An arginine on a strand of FhuD, the iron(3+)-hydroxamate-binding protein from Vibrio, placed a positive charge amid the largely aromatic site targeted by this 76-residue helical minibinder. All structures and outcomes here came from computation, and none was measured.

Target sequence: MSSTNTRLKHFSFALSLSALLVSSFQALADASPRVMSVDWTQTETMLALGVVPVGVAQGQDYDAWVKSPPLPPQTKDVGLRTQPNIERIYELRPDRIFIAPYFSSMKHRLVDIAPVTTIDLYESGITDWSVLTSFTRRFGEELGREAEAEALIQQYEKRLSLLKQRINKGQPPLLMIQFMDTKHVRVFGQNSLYSQAIEKIGLSNAWNEKTNSWGFSLVGIDKLAGIKAQIVIVEPLPYGGAEQLSQDPFWQYVVQQSGEKVMQVAPVWSFGSMPSALRFAELVTASKVEELTQ

Starting binder, the first template: MTLREEVKAAKNPKEGYEAIIEYLLSLYEKGKITEDELVQLLDRAWIKAASKRIDNWETVEEIAKQIEKQIDEILS

The two are predicted to dock like this:
Amino acid sequence: MSSTNTRLKHFSFALSLSALLVSSFQALADASPRVMSVDWTQTETMLALGVVPVGVAQGQDYDAWVKSPPLPPQTKDVGLRTQPNIERIYELRPDRIFIAPYFSSMKHRLVDIAPVTTIDLYESGITDWSVLTSFTRRFGEELGREAEAEALIQQYEKRLSLLKQRINKGQPPLLMIQFMDTKHVRVFGQNSLYSQAIEKIGLSNAWNEKTNSWGFSLVGIDKLAGIKAQIVIVEPLPYGGAEQLSQDPFWQYVVQQSGEKVMQVAPVWSFGSMPSALRFAELVTASKVEELTQ
Amino acid sequence: MTLREEVKAAKNPKEGYEAIIEYLLSLYEKGKITEDELVQLLDRAWIKAASKRIDNWETVEEIAKQIEKQIDEILS
Repeated sequence: MSSTNTRLKHFSFALSLSALLVSSFQALADASPRVMSVDWTQTETMLALGVVPVGVAQGQDYDAWVKSPPLPPQTKDVGLRTQPNIERIYELRPDRIFIAPYFSSMKHRLVDIAPVTTIDLYESGITDWSVLTSFTRRFGEELGREAEAEALIQQYEKRLSLLKQRINKGQPPLLMIQFMDTKHVRVFGQNSLYSQAIEKIGLSNAWNEKTNSWGFSLVGIDKLAGIKAQIVIVEPLPYGGAEQLSQDPFWQYVVQQSGEKVMQVAPVWSFGSMPSALRFAELVTASKVEELTQ
Repeated sequence: MTLREEVKAAKNPKEGYEAIIEYLLSLYEKGKITEDELVQLLDRAWIKAASKRIDNWETVEEIAKQIEKQIDEILS
């Protein structure tokens, strides 16, 4: 009687322990919160924290423009960033939806689907690095990923420090631009994501005029004339724009007056957080290192 | 002229896209839309064009339709 109960108890205990381990492993794998955002800055931050969002707005455009961290295949496209498909979001059954103030006009329709949390990053732009780390910590708190947020911050700061070591001293200041068409650019100022990224690798920004809360001014290319700087073009260019600019005498004059070779970098999300800042710093560093071999 | 009329007057899809951008910049320069509204409208037009080739009328006309709808909401 007692021996049979002891053997059955040991067998049951072993089965329960094995079932607990399997359940814990599956629960850990399935414990990711069911969250989403239509904001790519919040999407890239979730992904960097190890949270796979159930939905993304304009996923092919995220892949082309933000690129990193990459979207996993289980994240479903919910349509346009500025006019998402509400019915498709409902079908994904998120437990929480995150938005930036930029998307606040749709909040009242989203609250019928799930609780909506508004988190701002670009109230006054990225005035210093702590704006990005505070945003990352806030997302870590909201997602139950506080340890991951601290580890991510430390990892990114270490990587930025290593990039800085690869850049020679005495570099010219950078003039960072995006073409909207062949005559108009966004020029990025001191409160931009790009400015904070280059400062972390020991470079400076040539644009000292006041910029909007997104960190840029929209100007004609005539405003760039006479600035002594290395011009950094963030891709993509307008369709056919490379040919048009190569034959534009005024653009050629702007480049000549800058006194430096133009740098051109692959697309980086202009209004991102730490993942985009690191990506920008990596692309600039790679271009600077390539200049040494020429 | 409406945005869609300006796009229809363009010679090819690339010029149609450029007409959209120029129309938005003109509204901003005339004080008809705020800088935040311009950022939203440009974001819609530019990101879609940048991630897709704008060498077909379907893409350019869809951008113009969406932007015109948003402008009408802003100005109403």

Changing binder Trp46 to Gln made the design rank far better, and this mutant became the template. From helix 3, the tryptophan had lain against the target's Trp65, Gln178 and Met180 and hydrogen-bonded to the backbone of Phe179. Glutamine kept the packing, though not that bond in this model. A smaller, polar side chain probably suited this partly polar spot beside the target's arginine, Arg186.

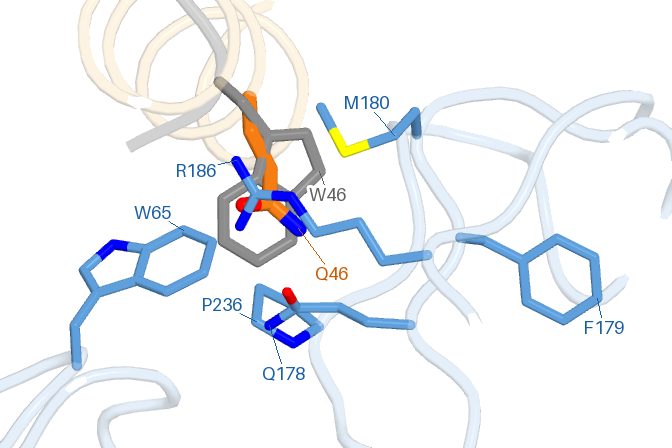
Trp46 to Gln near target Trp65, Gln178 and Met180, with the old side chain gray, the new one orange and target residues blue. Each close-up shows one of several predicted models, with close polar atoms joined by dashes; a bond that most other predictions lack is treated as absent in the text.

Glu22 to Thr with Lys52 to Ile ranked far worse. On helix 2, threonine gave up glutamate's hydrogen bond and packing with target His184 and only grazed Asp181. Loop position 52 stayed peripheral and the binder shifted, so the cause was not isolated.

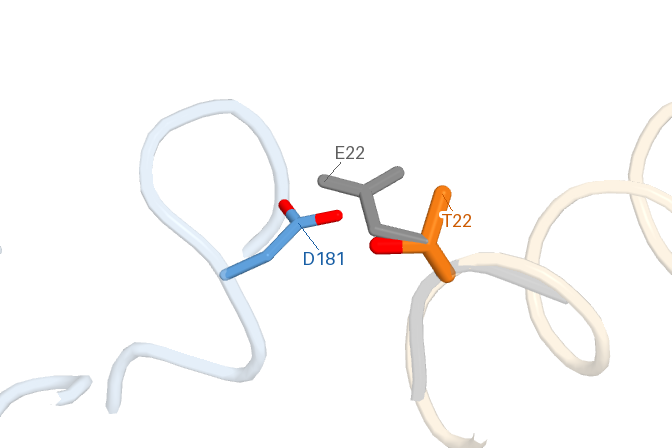
Glu22 to Thr near target Asp181, with the old binder overlaid on the new pose.

Glu22 to Leu with Lys52 to Glu ranked better, and both were carried forward. Leucine rested against target His184 without a hydrogen bond, suggesting that nonpolar contact with the ring sufficed. Position 52 still only brushed target Tyr239, while binder Asp55 gained contact with that tyrosine. Either change could have been responsible.

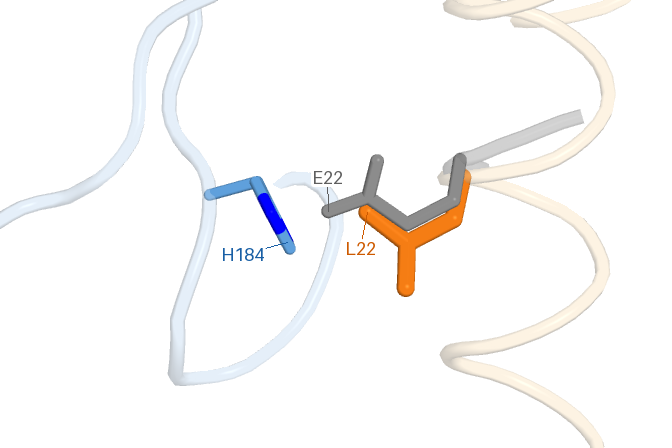
Glu22 to Leu beside target His184.

The mutant combining Val39 to Ile and Ile54 to Ala ranked far worse. On helix 3, valine had nestled among the target's Trp214, Phe216 and Phe271. Isoleucine lost Phe271, and binder Glu35, Asp36 and Leu42 also lost contacts, as if the extra bulk had unseated the helix. Alanine in the loop gave up only faint contact with target Pro238 and Tyr239, but may have contributed.

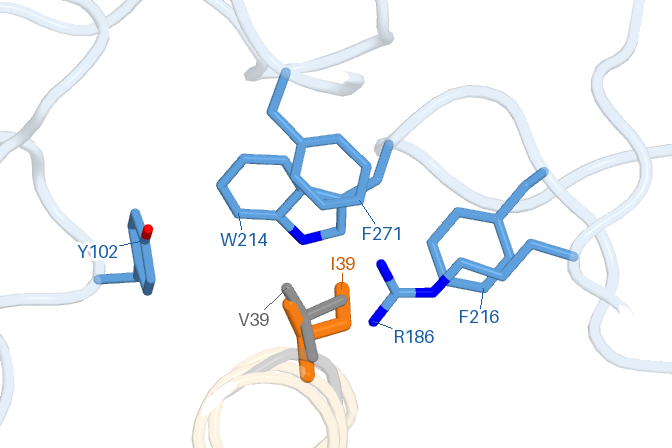
Val39 to Ile among target Trp214, Phe216 and Phe271.

With Ala50 to Met and Glu52 to Met, the design ranked worse. Met50 kept alanine's contact with target Pro236 and added Trp65, while position 52 remained marginal. However, binder Ala49 lost its backbone hydrogen bond to target Tyr239, and binder Gln46 left target Gln178. The longer side chain at 50 may have crowded the end of helix 3.

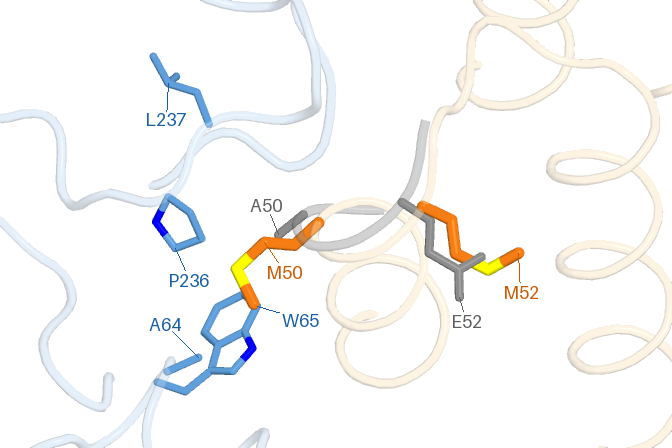
Ala50 to Met and Glu52 to Met, with target Trp65 and Pro236.

Leu22 to Asn, paired with Glu73 to Asp, ranked far worse. Asparagine replaced leucine's packing against target His184 with a hydrogen bond. On helix 4, the shorter aspartate lost glutamate's hydrogen bond to target Gln83. Reduced nonpolar contact and reduced reach were both plausible costs.

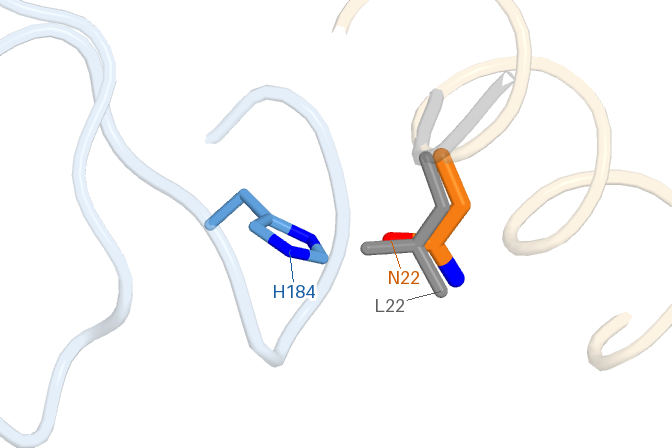
Leu22 to Asn beside target His184.

Leu42 to Asp alone ranked far worse. From the middle of helix 3, leucine had contacted the target's Met180, Arg186, Phe216 and Leu218. Aspartate kept Met180 and formed a salt bridge with Arg186 but lost the others. The charge pair apparently could not repay the cost of putting a carboxylate in a hydrophobic patch.

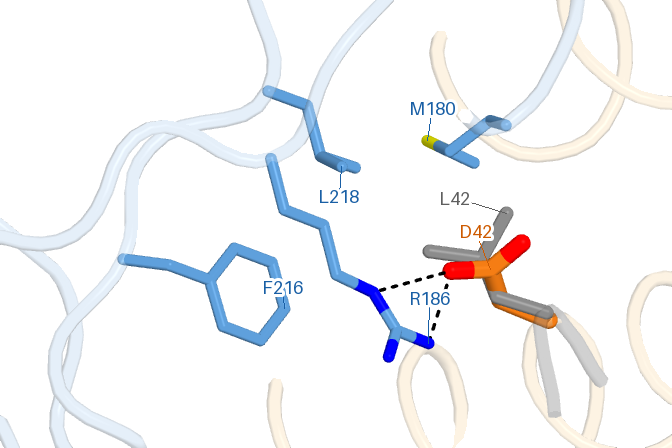
Leu42 to Asp among target Met180, Arg186, Phe216 and Leu218.

Changing Gln46 to Glu gave a mutant that ranked worse. In the current template, glutamine touched target Gln178 and hydrogen-bonded to the Phe179 backbone. Glutamate traded these for a salt bridge with target Arg186, staying against Trp65 and Met180. The side chains have nearly the same shape, so the added charge or the missing amide donor was the likely cause.

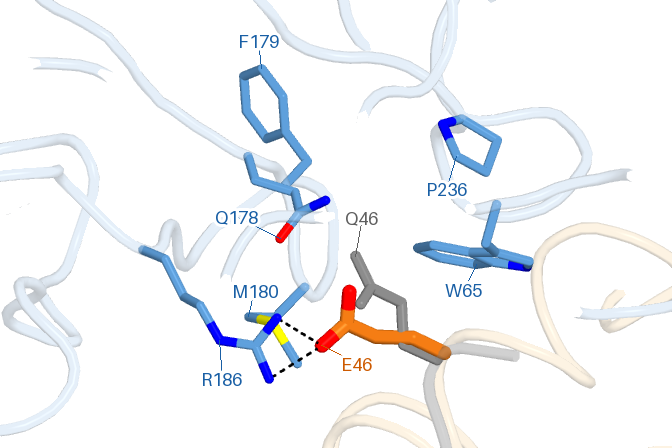
Gln46 to Glu near target Gln178, Phe179 and Arg186.

Together, Leu22 to Gln and Arg53 to Tyr ranked far worse. Like asparagine, glutamine exchanged packing against target His184 for a hydrogen bond. In the loop, tyrosine still touched target Tyr239 but lacked arginine's hydrogen bond to it, and binder Asp55 lost contact with that ring. Either site could have accounted for the drop.

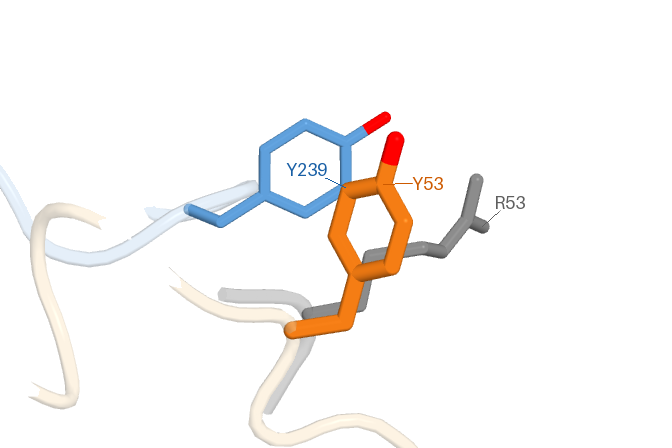
Arg53 to Tyr beside target Tyr239.

A mutant carrying Arg44 to Asn and Ile47 to Val ranked far worse. Position 44 only skimmed the area around target Thr82, before and after. Valine retained isoleucine's contacts with the target's Trp40, Asp61 and Trp65 and added a backbone hydrogen bond to Trp65, so local contacts did not explain the result. Farther away, binder Tyr17 and Leu22 lost their hold on target Met180, Asp181 and His184.

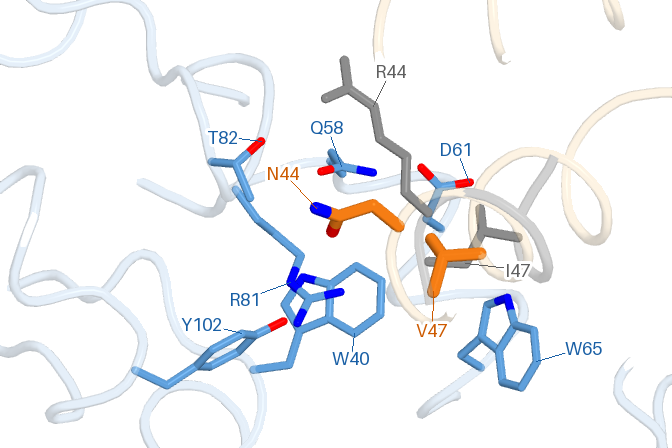
Arg44 to Asn and Ile47 to Val, with target Trp40, Asp61, Trp65 and Thr82.

Ile54 to Arg ranked about the same, and the template was retained. Isoleucine had lightly touched target Pro238 and Tyr239, and arginine merely brushed Tyr239. Although some contacts elsewhere disappeared, this edge position seemed tolerant of very different chemistry.

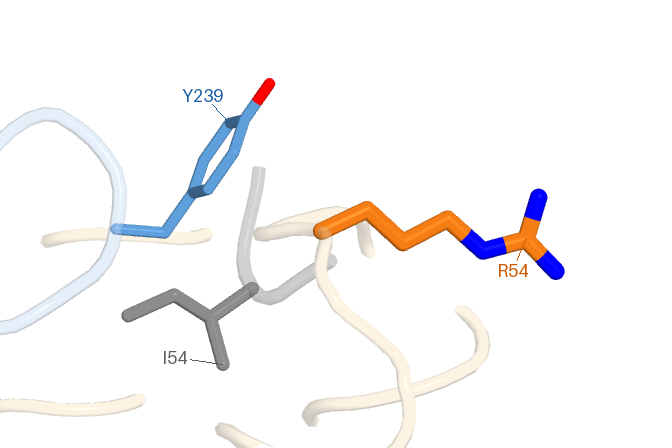
Ile54 to Arg near target Tyr239, with the old binder overlaid on the new pose.

Combining Leu42 to Asp with Arg53 to Tyr ranked far worse. Aspartate again paired with target Arg186, now without any of leucine's packing. Position 53 moved from target Tyr239 to Ala64, and the binder docked differently. The result was consistent with the cost of Asp42 alone.

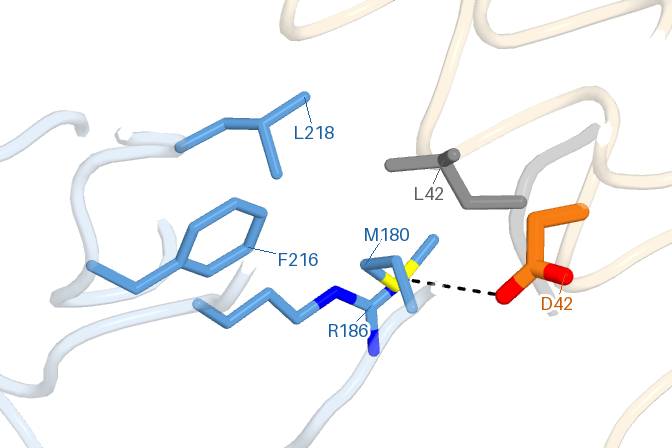
Leu42 to Asp with target Met180, Arg186, Phe216 and Leu218.

The single change Asp55 to Asn ranked far worse. Both side chains lay against target Tyr239, but in the mutant binder Ala49 lost its backbone hydrogen bond to that residue, and binder Arg53 lost both its bond and its packing there. The aspartate's charge may have organized the loop, perhaps by holding Arg53 in place.

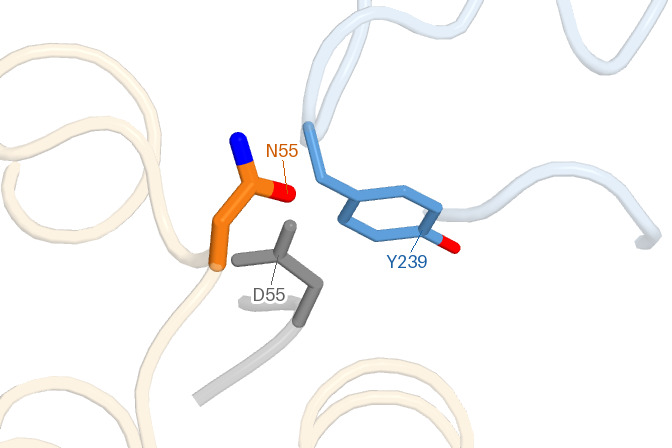
Asp55 to Asn beside target Tyr239.

Arg44 to Gln with Gln46 to Glu ranked far worse. Glutamate again exchanged target Gln178 and the Phe179 backbone for Arg186. Position 44 still had little direct contact, but binder Asp43 lost its salt bridge to target Arg81. Since Glu46 alone had cost less, Arg44 probably played an indirect role.

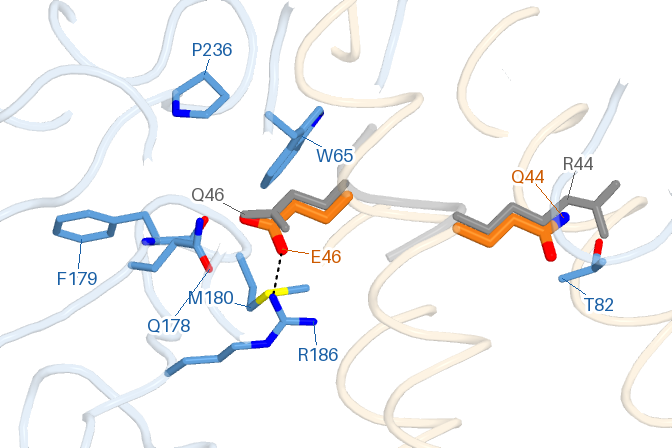
Arg44 to Gln and Gln46 to Glu, with target Thr82, Gln178, Phe179 and Arg186.

When Glu18 to Lys accompanied Asp43 to Asn, the design ranked far worse. On helix 2, lysine removed a like-charge approach to target Asp181 and hydrogen-bonded to Thr182, but forfeited the salt bridge with Lys183. On helix 3, asparagine replaced salt bridges to target Arg81 and Arg186 with a hydrogen bond to Arg186. Neutralizing position 43 was a plausible cause, though it was not tested alone.

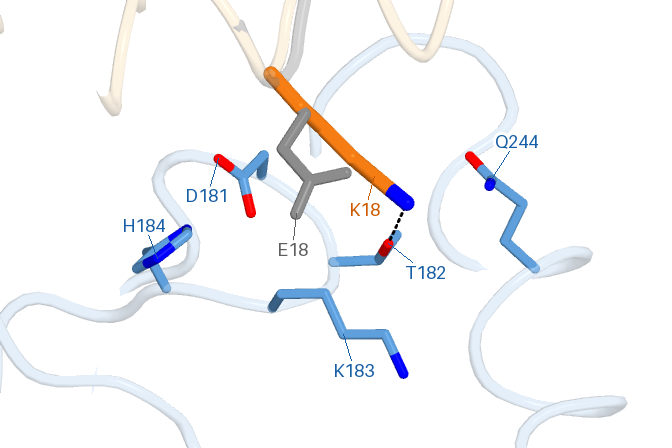
Glu18 to Lys near target Asp181, Thr182 and Lys183.

The Ile21 to Arg mutant ranked far worse. Isoleucine on helix 2 had sat against the target's Met180, Asp181 and His184. With arginine, the binder could not be placed reliably, so no new contacts could be read. A long, charged side chain presumably did not fit there.

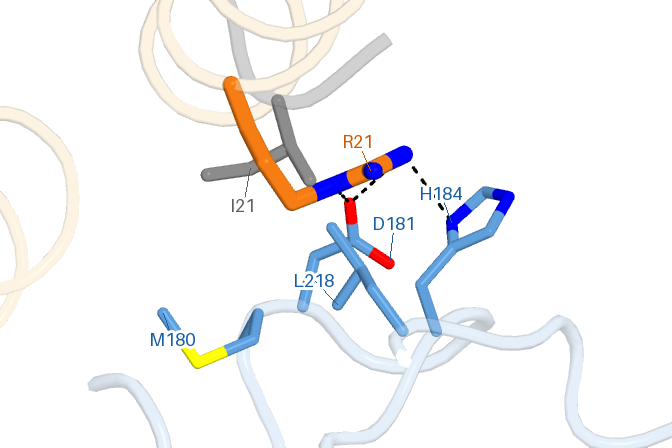
Ile21 to Arg with target Met180, Asp181 and His184.

Glu18 to Ser with Leu38 to Phe ranked better, and both entered the template. Serine gave up the salt bridge to target Lys183 but turned the like-charge approach to Asp181 into a hydrogen bond. On helix 3, phenylalanine reached target Leu218, whereas leucine had made no consistent contact. Binder Lys14 also gained a bond to target Gln244, and binder Glu35 settled against target Ser213 and Trp214. Relieved repulsion and added hydrophobic contact may both have helped.

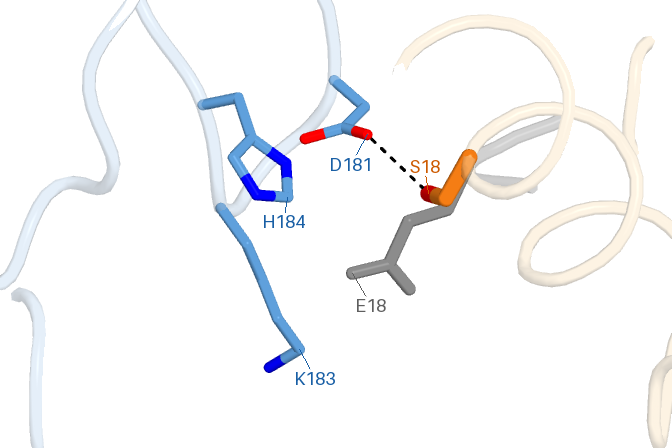
Glu18 to Ser near target Asp181, Lys183 and His184.

That mutant was the best overall, ranking far better than the start with a confidently predicted interface. It carried Glu18 to Ser, Glu22 to Leu, Leu38 to Phe, Trp46 to Gln and Lys52 to Glu.

Final binder: MTLREEVKAAKNPKEGYSAIILYLLSLYEKGKITEDEFVQLLDRAQIKAASERIDNWETVEEIAKQIEKQIDEILS

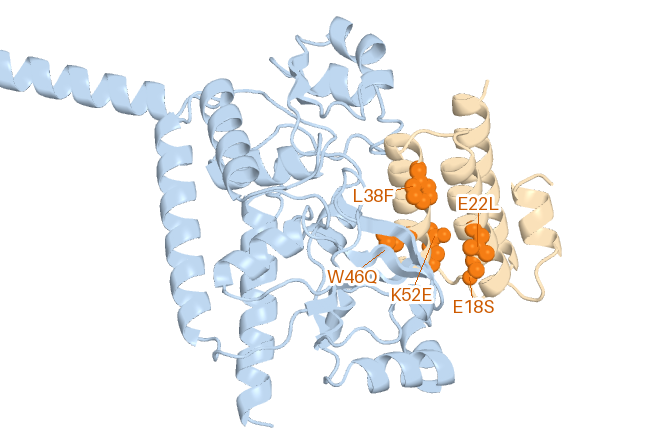
The final complex, with the target pale blue, the binder pale orange and side chains that differ from the start as orange spheres.

The predictions favored a hydrophobic face across binder helices 2 and 3: Ile21 and Leu42 against target Met180, Leu22 against target His184, Phe38 against target Leu218, and compact Val39 among target Trp214, Phe216 and Phe271. Around it they favored an amide at binder position 46 near target Gln178 and Phe179, an acid at 43 for target Arg81 and Arg186, and a small hydroxyl at 18 beside target Asp181. Near target Pro236 and Tyr239, they favored keeping the binder's small Ala50 and charged Arg53 and Asp55. The preferences at 21, 42, 46 and 55 were the firmest, since the others rested on paired changes. The predictions argued against arginine at 21, aspartate at 42, tryptophan or glutamate at 46, and asparagine at 55. In particular, they did not reward a new salt bridge to target Arg186 that came at the expense of packing or a backbone hydrogen bond.